The target was a DUF192 domain-containing protein from an unclassified Pararhizobium, and the sequence used may be just one domain of it. The site had two parts: a largely hydrophobic stretch near the N-terminus, and a patch formed by loops further along the chain. None of the binders described here was made or assayed, so every structure and every effect on binding is a prediction.

Target sequence: MTIFSCRAGTSLISHLRPLVLAVFLLGLPNSLWAQQAQSIVPSPVYLSIETKTETERFIVEIADEPTEREVGLMFRVELPQDQGMLFDFEEDRNVTMWMRNTPLSLDMVFIDRSGQVVRVAPNTTPFSTDIISSGQPVRYVLEINAGEADARGIRAGDKVLHPLIEKNTPRN

Starting binder, a minibinder of 64 residues: NMTPEERRKKYYRLLGKHMLREAVKKIAKKNGLKYKLKINSVDVSFPGDLVVIILTFDLEVKPA

The two are predicted to dock like this:
């Protein structure tokens, strides 16, 4: 149950701005421990992205099981700027993501099975249940802090390198 | 370094900020207002079976 109450404060000085108070009341979930961020041992190998100008590196946790992919970065309240989560969906498909239970604003980097960036969805809205689609078949999603893709020059067409991606790249 | 309890409080502080931003955005849009919101404090407590989030903030509004 969510209750919103907003109250303008009383001015104690004749020329100051109003004080405003908002109160939210939420019922505690029966399963409080179920609202915990997951902890995945990070890959011992950096994920690299070859951009137009630089090779950018991230320490990544890999979500390659159904529960890991579902939880993702939910409940995570901190993420170092050089870290991220690499989701492996095991096959190319139109992937959908959301920000449910996710307080961190993120950049979502959609990556096809060859390791090519196909789309960047920047500055996602925390807690939003709006669906963010890859827009075309992809196998991986890299989630990083909002603003990092732009700051590092990560764009569609860039090549993502990691042993996981190399071993799963189709051979012609 | 963060205990599970500290992590939980931070989560609800962030959720409370989001809820306030969305509420103000919706109200301003419905009333044709532009606004500037500055959140000054967020306090989270867990009395009984509730999560209580208390925010103080400055809100400036004008016609759009």
């Amino acid at each position: 149950m969510t209750i919103f109450s907003c109250r303008a404060g009383t001015s104690l000085i004749s020329h100051l701005r109003p004080l405003v108070l908002a109160v939210f009341l939420l019922g505690l979930p029966n399963s409080l421990w179920a609202q915990q961020a997951q902890s995945i041992v990070p890959s011992p190998v950096y994920l690299s992205i070859e951009t137009k100008t630089e090779t950018e590196r991230f320490i990544v946790e890999i979500a390659d099981e159904p529960t890991e992919r579902e939880v993702g970065l939910m409940f995570r309240v901190e993420l170092p700027q050089d870290q991220g989560m690499l989701f492996d969906f095991e096959e190319d498909r139109n992937v959908t993501m959301w920000m449910r239970n996710t307080p961190l604003s993120l950049d979502m980097v959609f990556i096809d099975r060859s390791g090519q960036v196909v789309r960047v969805a920047p500055n996602t809205t925390p807690f939003s249940t709006d669906i963010i689609s890859s827009g075309q078949p992809v196998r991986y999603v890299l989630e990083i802090n909002a603003g990092e893709a732009d700051a590092r020059g990560i764009r569609a067409g860039d090549k993502v390198l990691h042993p996981l991606i190399e071993k799963n790249t189709p051979r012609n | 370094n963060m205990t599970p309890e500290e992590r939980r409080k931070k989560y609800y502080r962030l959720l409370g900020k989001h809820m306030l931003r969305e509420a103000v955005k919706k109200i301003a849009k419905k009333n044709g207002l532009k606004y500037k919101l500055k959140i000054n404090s967020v306090d989270v407590s867990f009395p009984g079976d509730l999560v209580v989030i208390i925010l103080t903030f400055d809100l400036e509004v004008k016609p759009a």

In the starting model, the binder's second strand ran alongside target residues Val20 to Leu28, pairing with them through backbone hydrogen bonds. Its first helix rested on the loop patch, which included the target's Phe75, Val77, Pro103 and Phe127. Each variant was built on the running best, initially this design, and compared with it.

The first variant carried V51F, in the binder's second strand. Val51 had shared a backbone hydrogen bond with the target's Leu26 and packed against Leu28. The mutation was predicted to be neutral, and the running best stayed as it was. Phe51 lay against Leu26, but the backbone bonds from binder positions 49 and 51 disappeared, as did some packing by the helix, while the binder's Glu60 picked up the target's His15. The larger ring seems to have traded one set of contacts for another of similar worth.

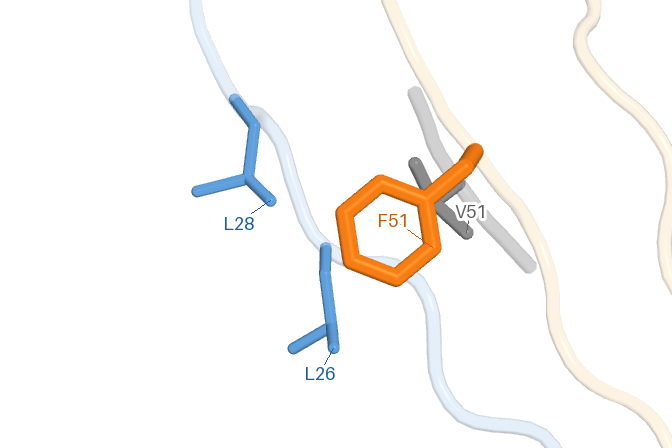
V51F beside the target's Leu26 and Leu28, with the old side chain in gray, the new one in orange and target residues in blue. In every panel, a dashed line is a polar contact in that particular model; only those that persist from model to model count as bonds in the text.

Further along the same strand, F57V replaced a ring that lay across the target's Val20, Leu21 and Ala22, at a position whose backbone bonded to Val20. The prediction was again neutral, and Phe57 was kept. Valine held both the backbone bond and the packing on Val20 while letting go of the other side-chain contacts, and the binder's Tyr12 lost its hydrogen bond to the target's Gln35. Because strand pairing uses main-chain atoms, it can survive a much smaller side chain.

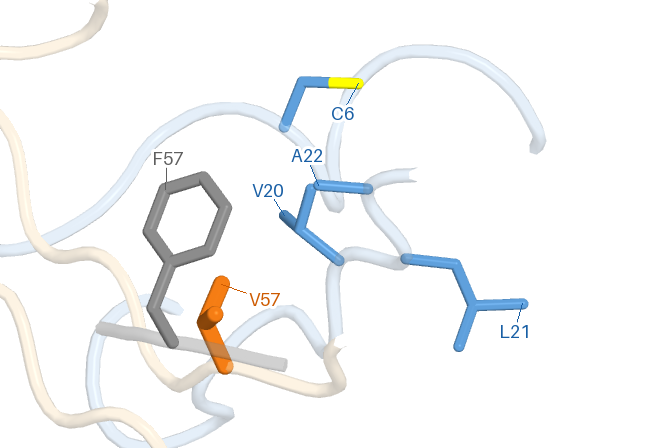
F57V with the target's Cys6, Val20, Leu21 and Ala22.

P63K altered the far end of that strand, where Pro63 had no lasting contact with the target. It was predicted to be beneficial and became part of the running best. Lys63 did not engage the target either, and the binder's Tyr11 lost a hydrogen bond to the target's Asn101, so the contacts do not explain the gain. Proline lacks a backbone NH and often disrupts strands, so replacing it may have helped the binder's own fold.

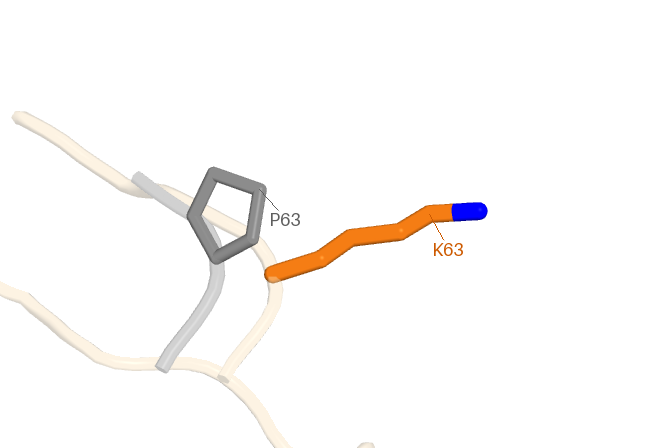
P63K, with no target residue near enough to be drawn.

The binder's Leu50, which only grazed the target's Leu26 and Gly27, was changed next by L50F. This variant came out neutral in the prediction and was set aside. The ring settled against Leu25 and Gly27, and the binder's Thr56 gained a contact with the target's Leu21. Extra hydrophobic contact along this stretch was apparently not enough in itself to improve the design.

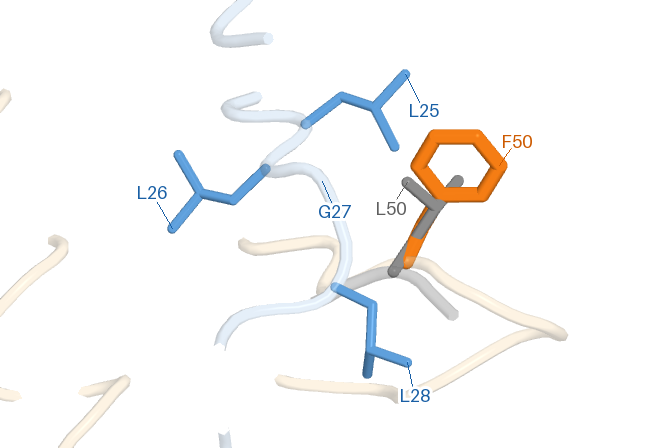
L50F with target residues Leu25 through Leu28.

In the first helix, Y12W replaced a tyrosine that packed on the target's Leu26 and hydrogen-bonded to Gln35. The predicted effect was neutral, leaving Tyr12 in place. Tryptophan gave up both interactions and leaned on the target's Leu32 instead. One aromatic side chain could apparently stand in for another here, with no special need for the hydroxyl.

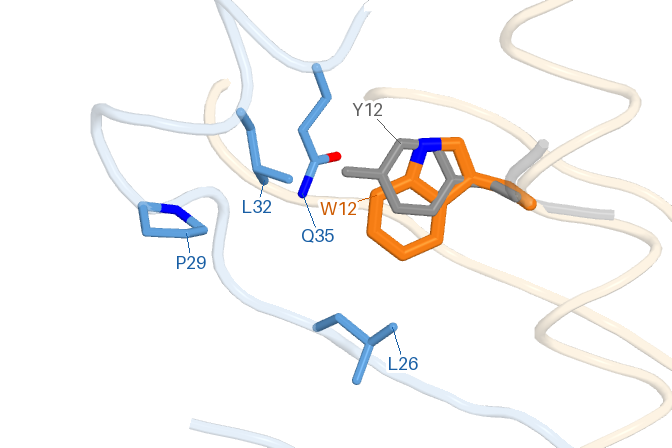
Y12W with the target's Leu26, Pro29, Leu32 and Gln35.

The neighbouring tyrosine was the subject of Y11H. Tyr11 sat among the target's Phe75, Pro103 and Phe127. This mutation was predicted to be strongly deleterious and was discarded. The variant could not be placed on the target with any confidence, so no new contacts could be read from it. Histidine is smaller and more polar than tyrosine, and it probably could not fill this hydrophobic patch well enough to anchor the helix.

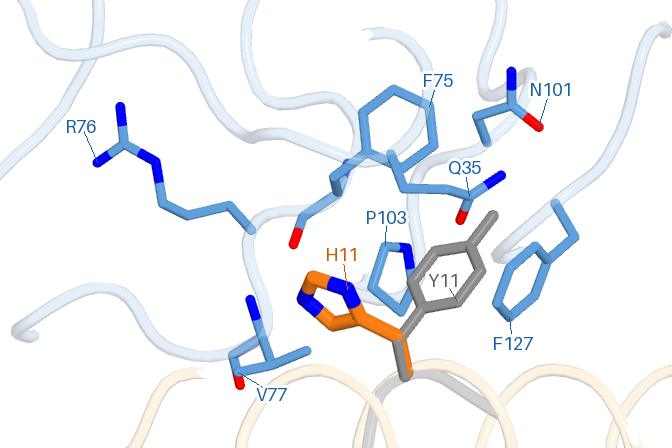
Y11H laid onto the earlier design's pose, with the target's Gln35, Phe75, Arg76, Val77, Asn101, Pro103 and Phe127.

F57M returned to the binder's Phe57, which still covered the target's Val20, Leu21 and Ala22. Methionine was predicted to be neutral there and was not adopted. It preserved the backbone bond to Val20 and packed on Val20 and Ala22. Taken with the valine variant, this suggested that the position accepted hydrophobic side chains of quite different shapes.

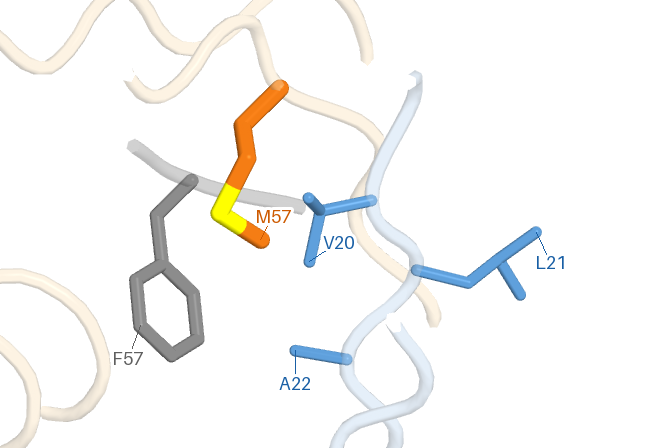
F57M with the target's Val20, Leu21 and Ala22.

D49F fell in the loop leading into the binder's second strand, where Asp49 made a backbone hydrogen bond with the target's Leu28. The change was predicted to be beneficial, and it joined P63K in the running best. The backbone of Phe49 bonded to Gly27 instead. In the helix, the binder's Arg7 and Arg8 both came to lie against the target's Trp33, and Arg8 hydrogen-bonded to the backbone of Leu28. A nonpolar ring plausibly suited this greasy segment better than a carboxylate, although the gain may have owed as much to the new helix contacts.

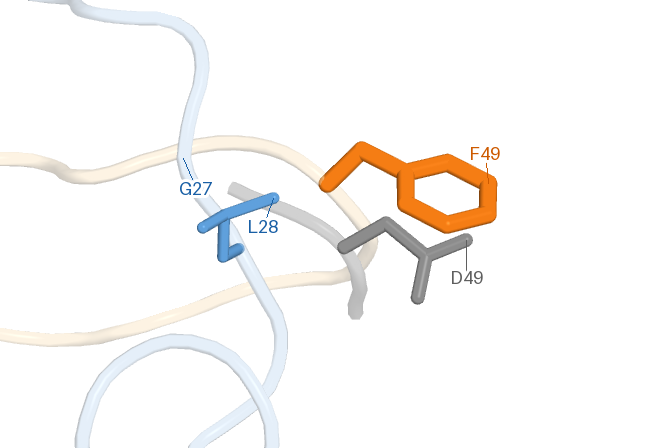
D49F with the target's Gly27 and Leu28.

With A23L, a larger side chain entered the first helix at an alanine that had no stable contact with the target. The prediction was beneficial, so the running best now carried P63K, D49F and A23L. Leu23 also stayed clear of the target, leaving no direct interaction to account for the result. Better packing within the binder is one possible explanation.

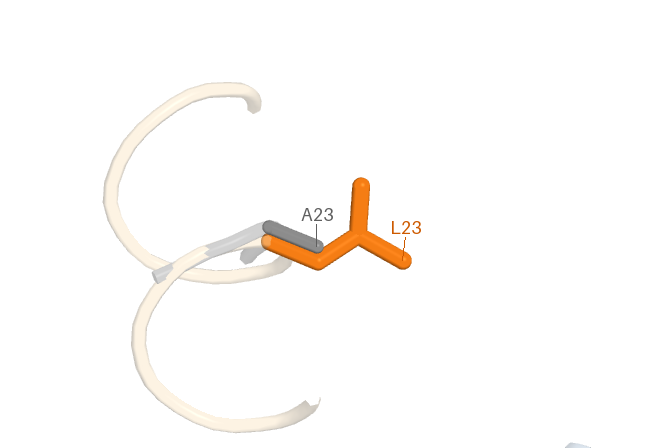
A23L, with no target residue close enough to be shown.

R7D reversed a charge near the start of the helix, where Arg7 lay against the target's Trp33 and Val77. The variant was predicted to be severely deleterious and was dropped. Asp7 lost Trp33 and scarcely reached Val77, and the binder shifted on the target. Its Arg8 came away from Leu28 and Asn30, and its Met2 from Glu78. New helix contacts with the target's Phe24 and Leu26 did not compensate. A short, negatively charged group was probably ill suited to nonpolar neighbours and the nearby acidic Glu78.

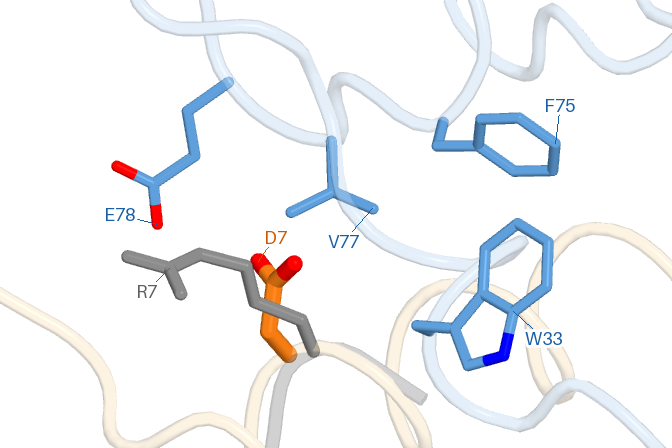
R7D with the target's Trp33, Phe75, Val77 and Glu78.

One position along, R8S shortened an arginine that hydrogen-bonded to the backbone of the target's Leu28 and packed against Asn30 and Trp33. A large deleterious effect was predicted, and Arg8 stayed. Serine still touched Trp33 and bonded to the backbone of Ala34, but it no longer reached Leu28 or Asn30. Despite some new strand contacts, the binder's Arg7 lost Trp33, His18 lost its bond to Pro126, and Ile54 left Ala22. Arginine's long reach likely helped tie the helix to this target loop.

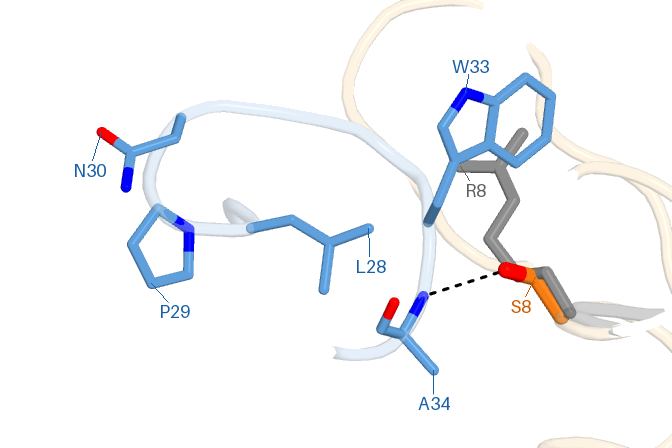
R8S with the target's Leu28, Pro29, Asn30, Trp33 and Ala34.

L15I exchanged one isomer for another at a helix position that packed on the target's Phe127. It was predicted to be deleterious, though less so than the two preceding mutations, and was not kept. Ile15 still met Phe127, and the binder's Val51 gained packing on Leu25. However, the hydrogen bond from the binder's Tyr11 to Asn101, which had reappeared in the running best, was lost. That bond had also vanished in a beneficial variant, so it is a weak explanation alone. Isoleucine branches next to the backbone and may simply have fitted the helix less well.

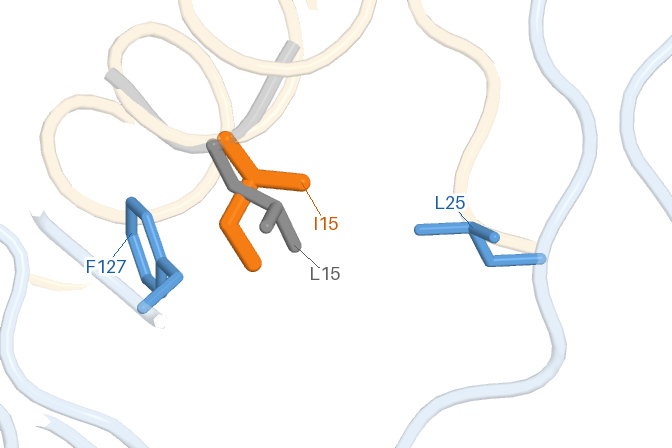
L15I with the target's Leu25 and Phe127.

R7A trimmed the binder's Arg7, with its contacts to the target's Trp33 and Val77, down to a methyl group. The predicted outcome was neutral, and the running best was unchanged. Ala7 lost Val77 but stayed against Trp33. The positive charge therefore seemed dispensable, which suggested that aspartate had done harm through what it introduced.

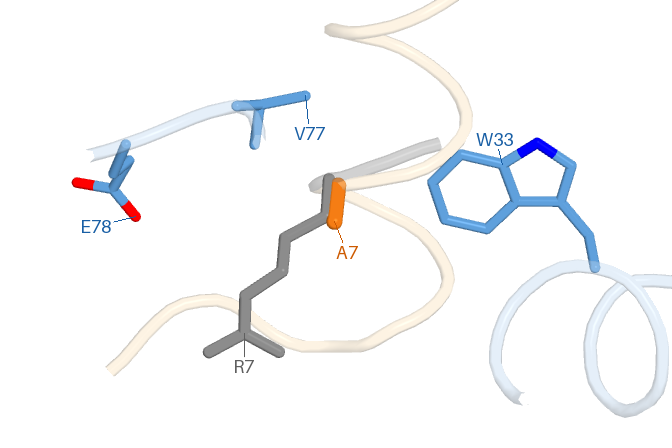
R7A with the target's Trp33, Val77 and Glu78.

R7F put an aromatic ring in place of the same arginine between Trp33 and Val77. This was predicted to be highly deleterious, and Arg7 was retained. Phe7 packed on the target's Phe75 and Val77 rather than Trp33, and the binder moved much as it had with aspartate. Its Tyr11 lost Trp33 and its Arg8 lost Leu28 and Asn30, while other helix residues met Phe24 and Leu26. Across these substitutions, the tolerated side chains were those that kept Trp33, so a rigid ring may have crowded that arrangement.

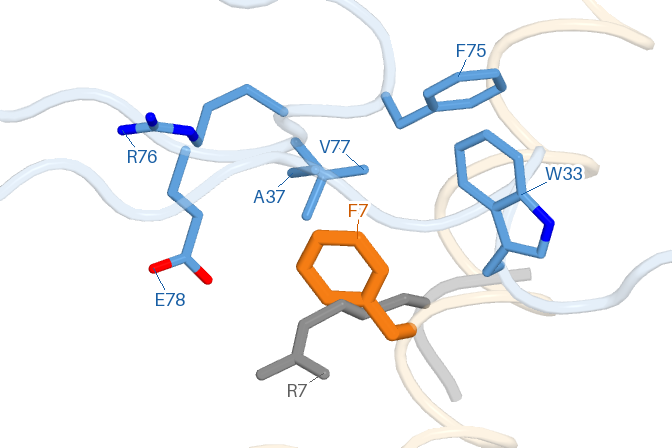
R7F with the target's Trp33, Ala37, Phe75, Arg76, Val77 and Glu78.

Back in the second strand, I54S replaced an isoleucine that now packed on the target's Ala22. The prediction was markedly deleterious, and the mutation was rejected. Ser54 only brushed Leu21, Ala22 and Val23. The pose changed, with the binder's Arg7 leaving Trp33 and Arg8 leaving Leu28 and Asn30, while the helix again met Phe24 and Leu26. Isoleucine favors strands and offers a nonpolar surface, so a small polar replacement probably loosened the pairing, with effects that reached the helix.

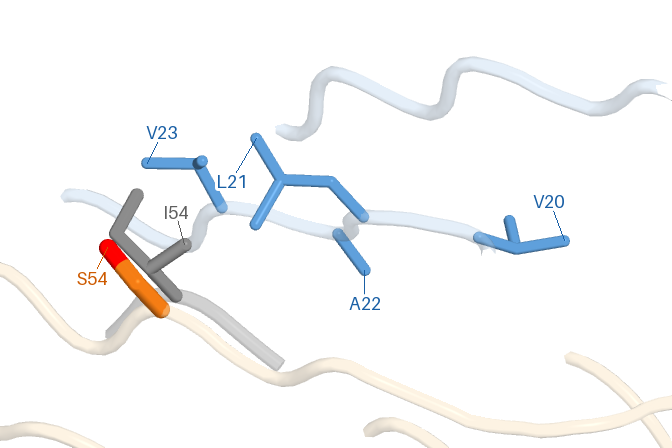
I54S with target residues Val20 through Val23.

V61Y enlarged a residue near the end of that strand, where Val61 made only glancing contact with the target's Ile13. It was predicted to be neutral and was not carried forward. Tyr61 found no consistent partner, although the binder's Leu59 gained packing on the target's Leu19. The position seemed too peripheral for the added bulk to matter.

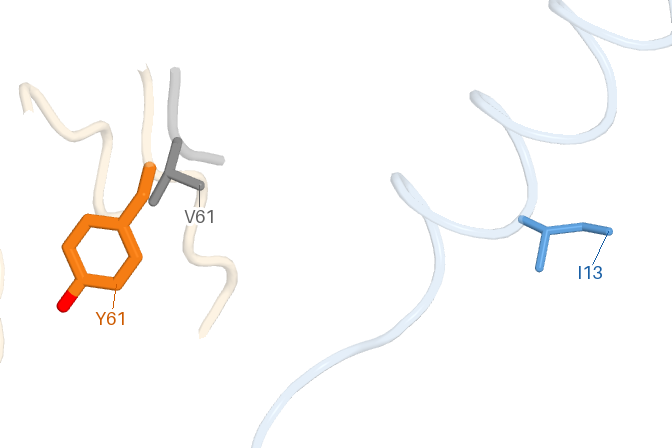
V61Y with the target's Ile13.

The best design overall thus combined A23L, D49F and P63K. It was predicted to be much better than the starting binder, and its interface was modelled with confidence.

Final binder sequence: NMTPEERRKKYYRLLGKHMLRELVKKIAKKNGLKYKLKINSVDVSFPGFLVVIILTFDLEVKKA

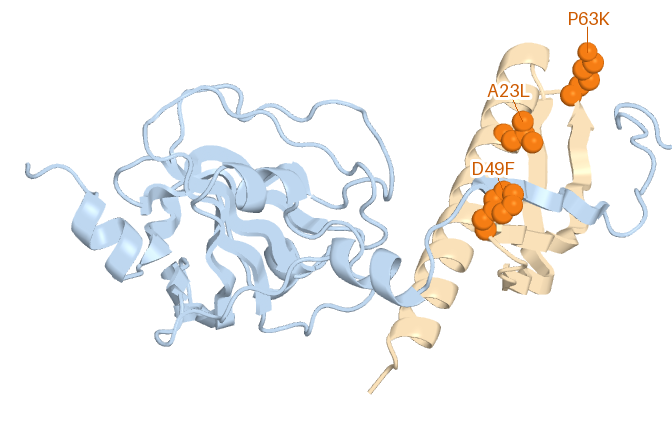
The whole final complex, with the target in pale blue, the binder in pale orange and the side chains that differ from the start as orange spheres.

For this target, the predictions favored a binder that paired a strand with the hydrophobic N-terminal stretch and laid a helix across Trp33 and the loop patch. In the final model, binder positions 49, 51, 53, 55 and 57 bonded to the backbone of the target's Gly27, Leu25, Val23, Leu21 and Leu19, a register one residue away from the starting one. Along this strand, the models preferred hydrophobic isoleucine to serine at 54 and phenylalanine to aspartate at 49. They accepted varied nonpolar side chains at 50, 51 and 57, at least in the earlier designs where these were tried.

On the helix, the predictions favored a large aromatic Tyr11 against the target's Trp33, Phe75, Pro103 and Phe127, a long hydrogen-bonding Arg8 reaching the backbone of Leu28, and Leu15 on Phe127. The binder's Leu14 and His18 also covered Phe127 but were never varied. Position 7 did well with arginine or alanine against Trp33, and away from the interface Leu23 and Lys63 were preferred. The changes predicted to be worth avoiding were an acidic or bulky aromatic residue at 7, a short side chain at 8, a smaller polar ring at 11, branching next to the backbone at 15 and a small polar residue at 54.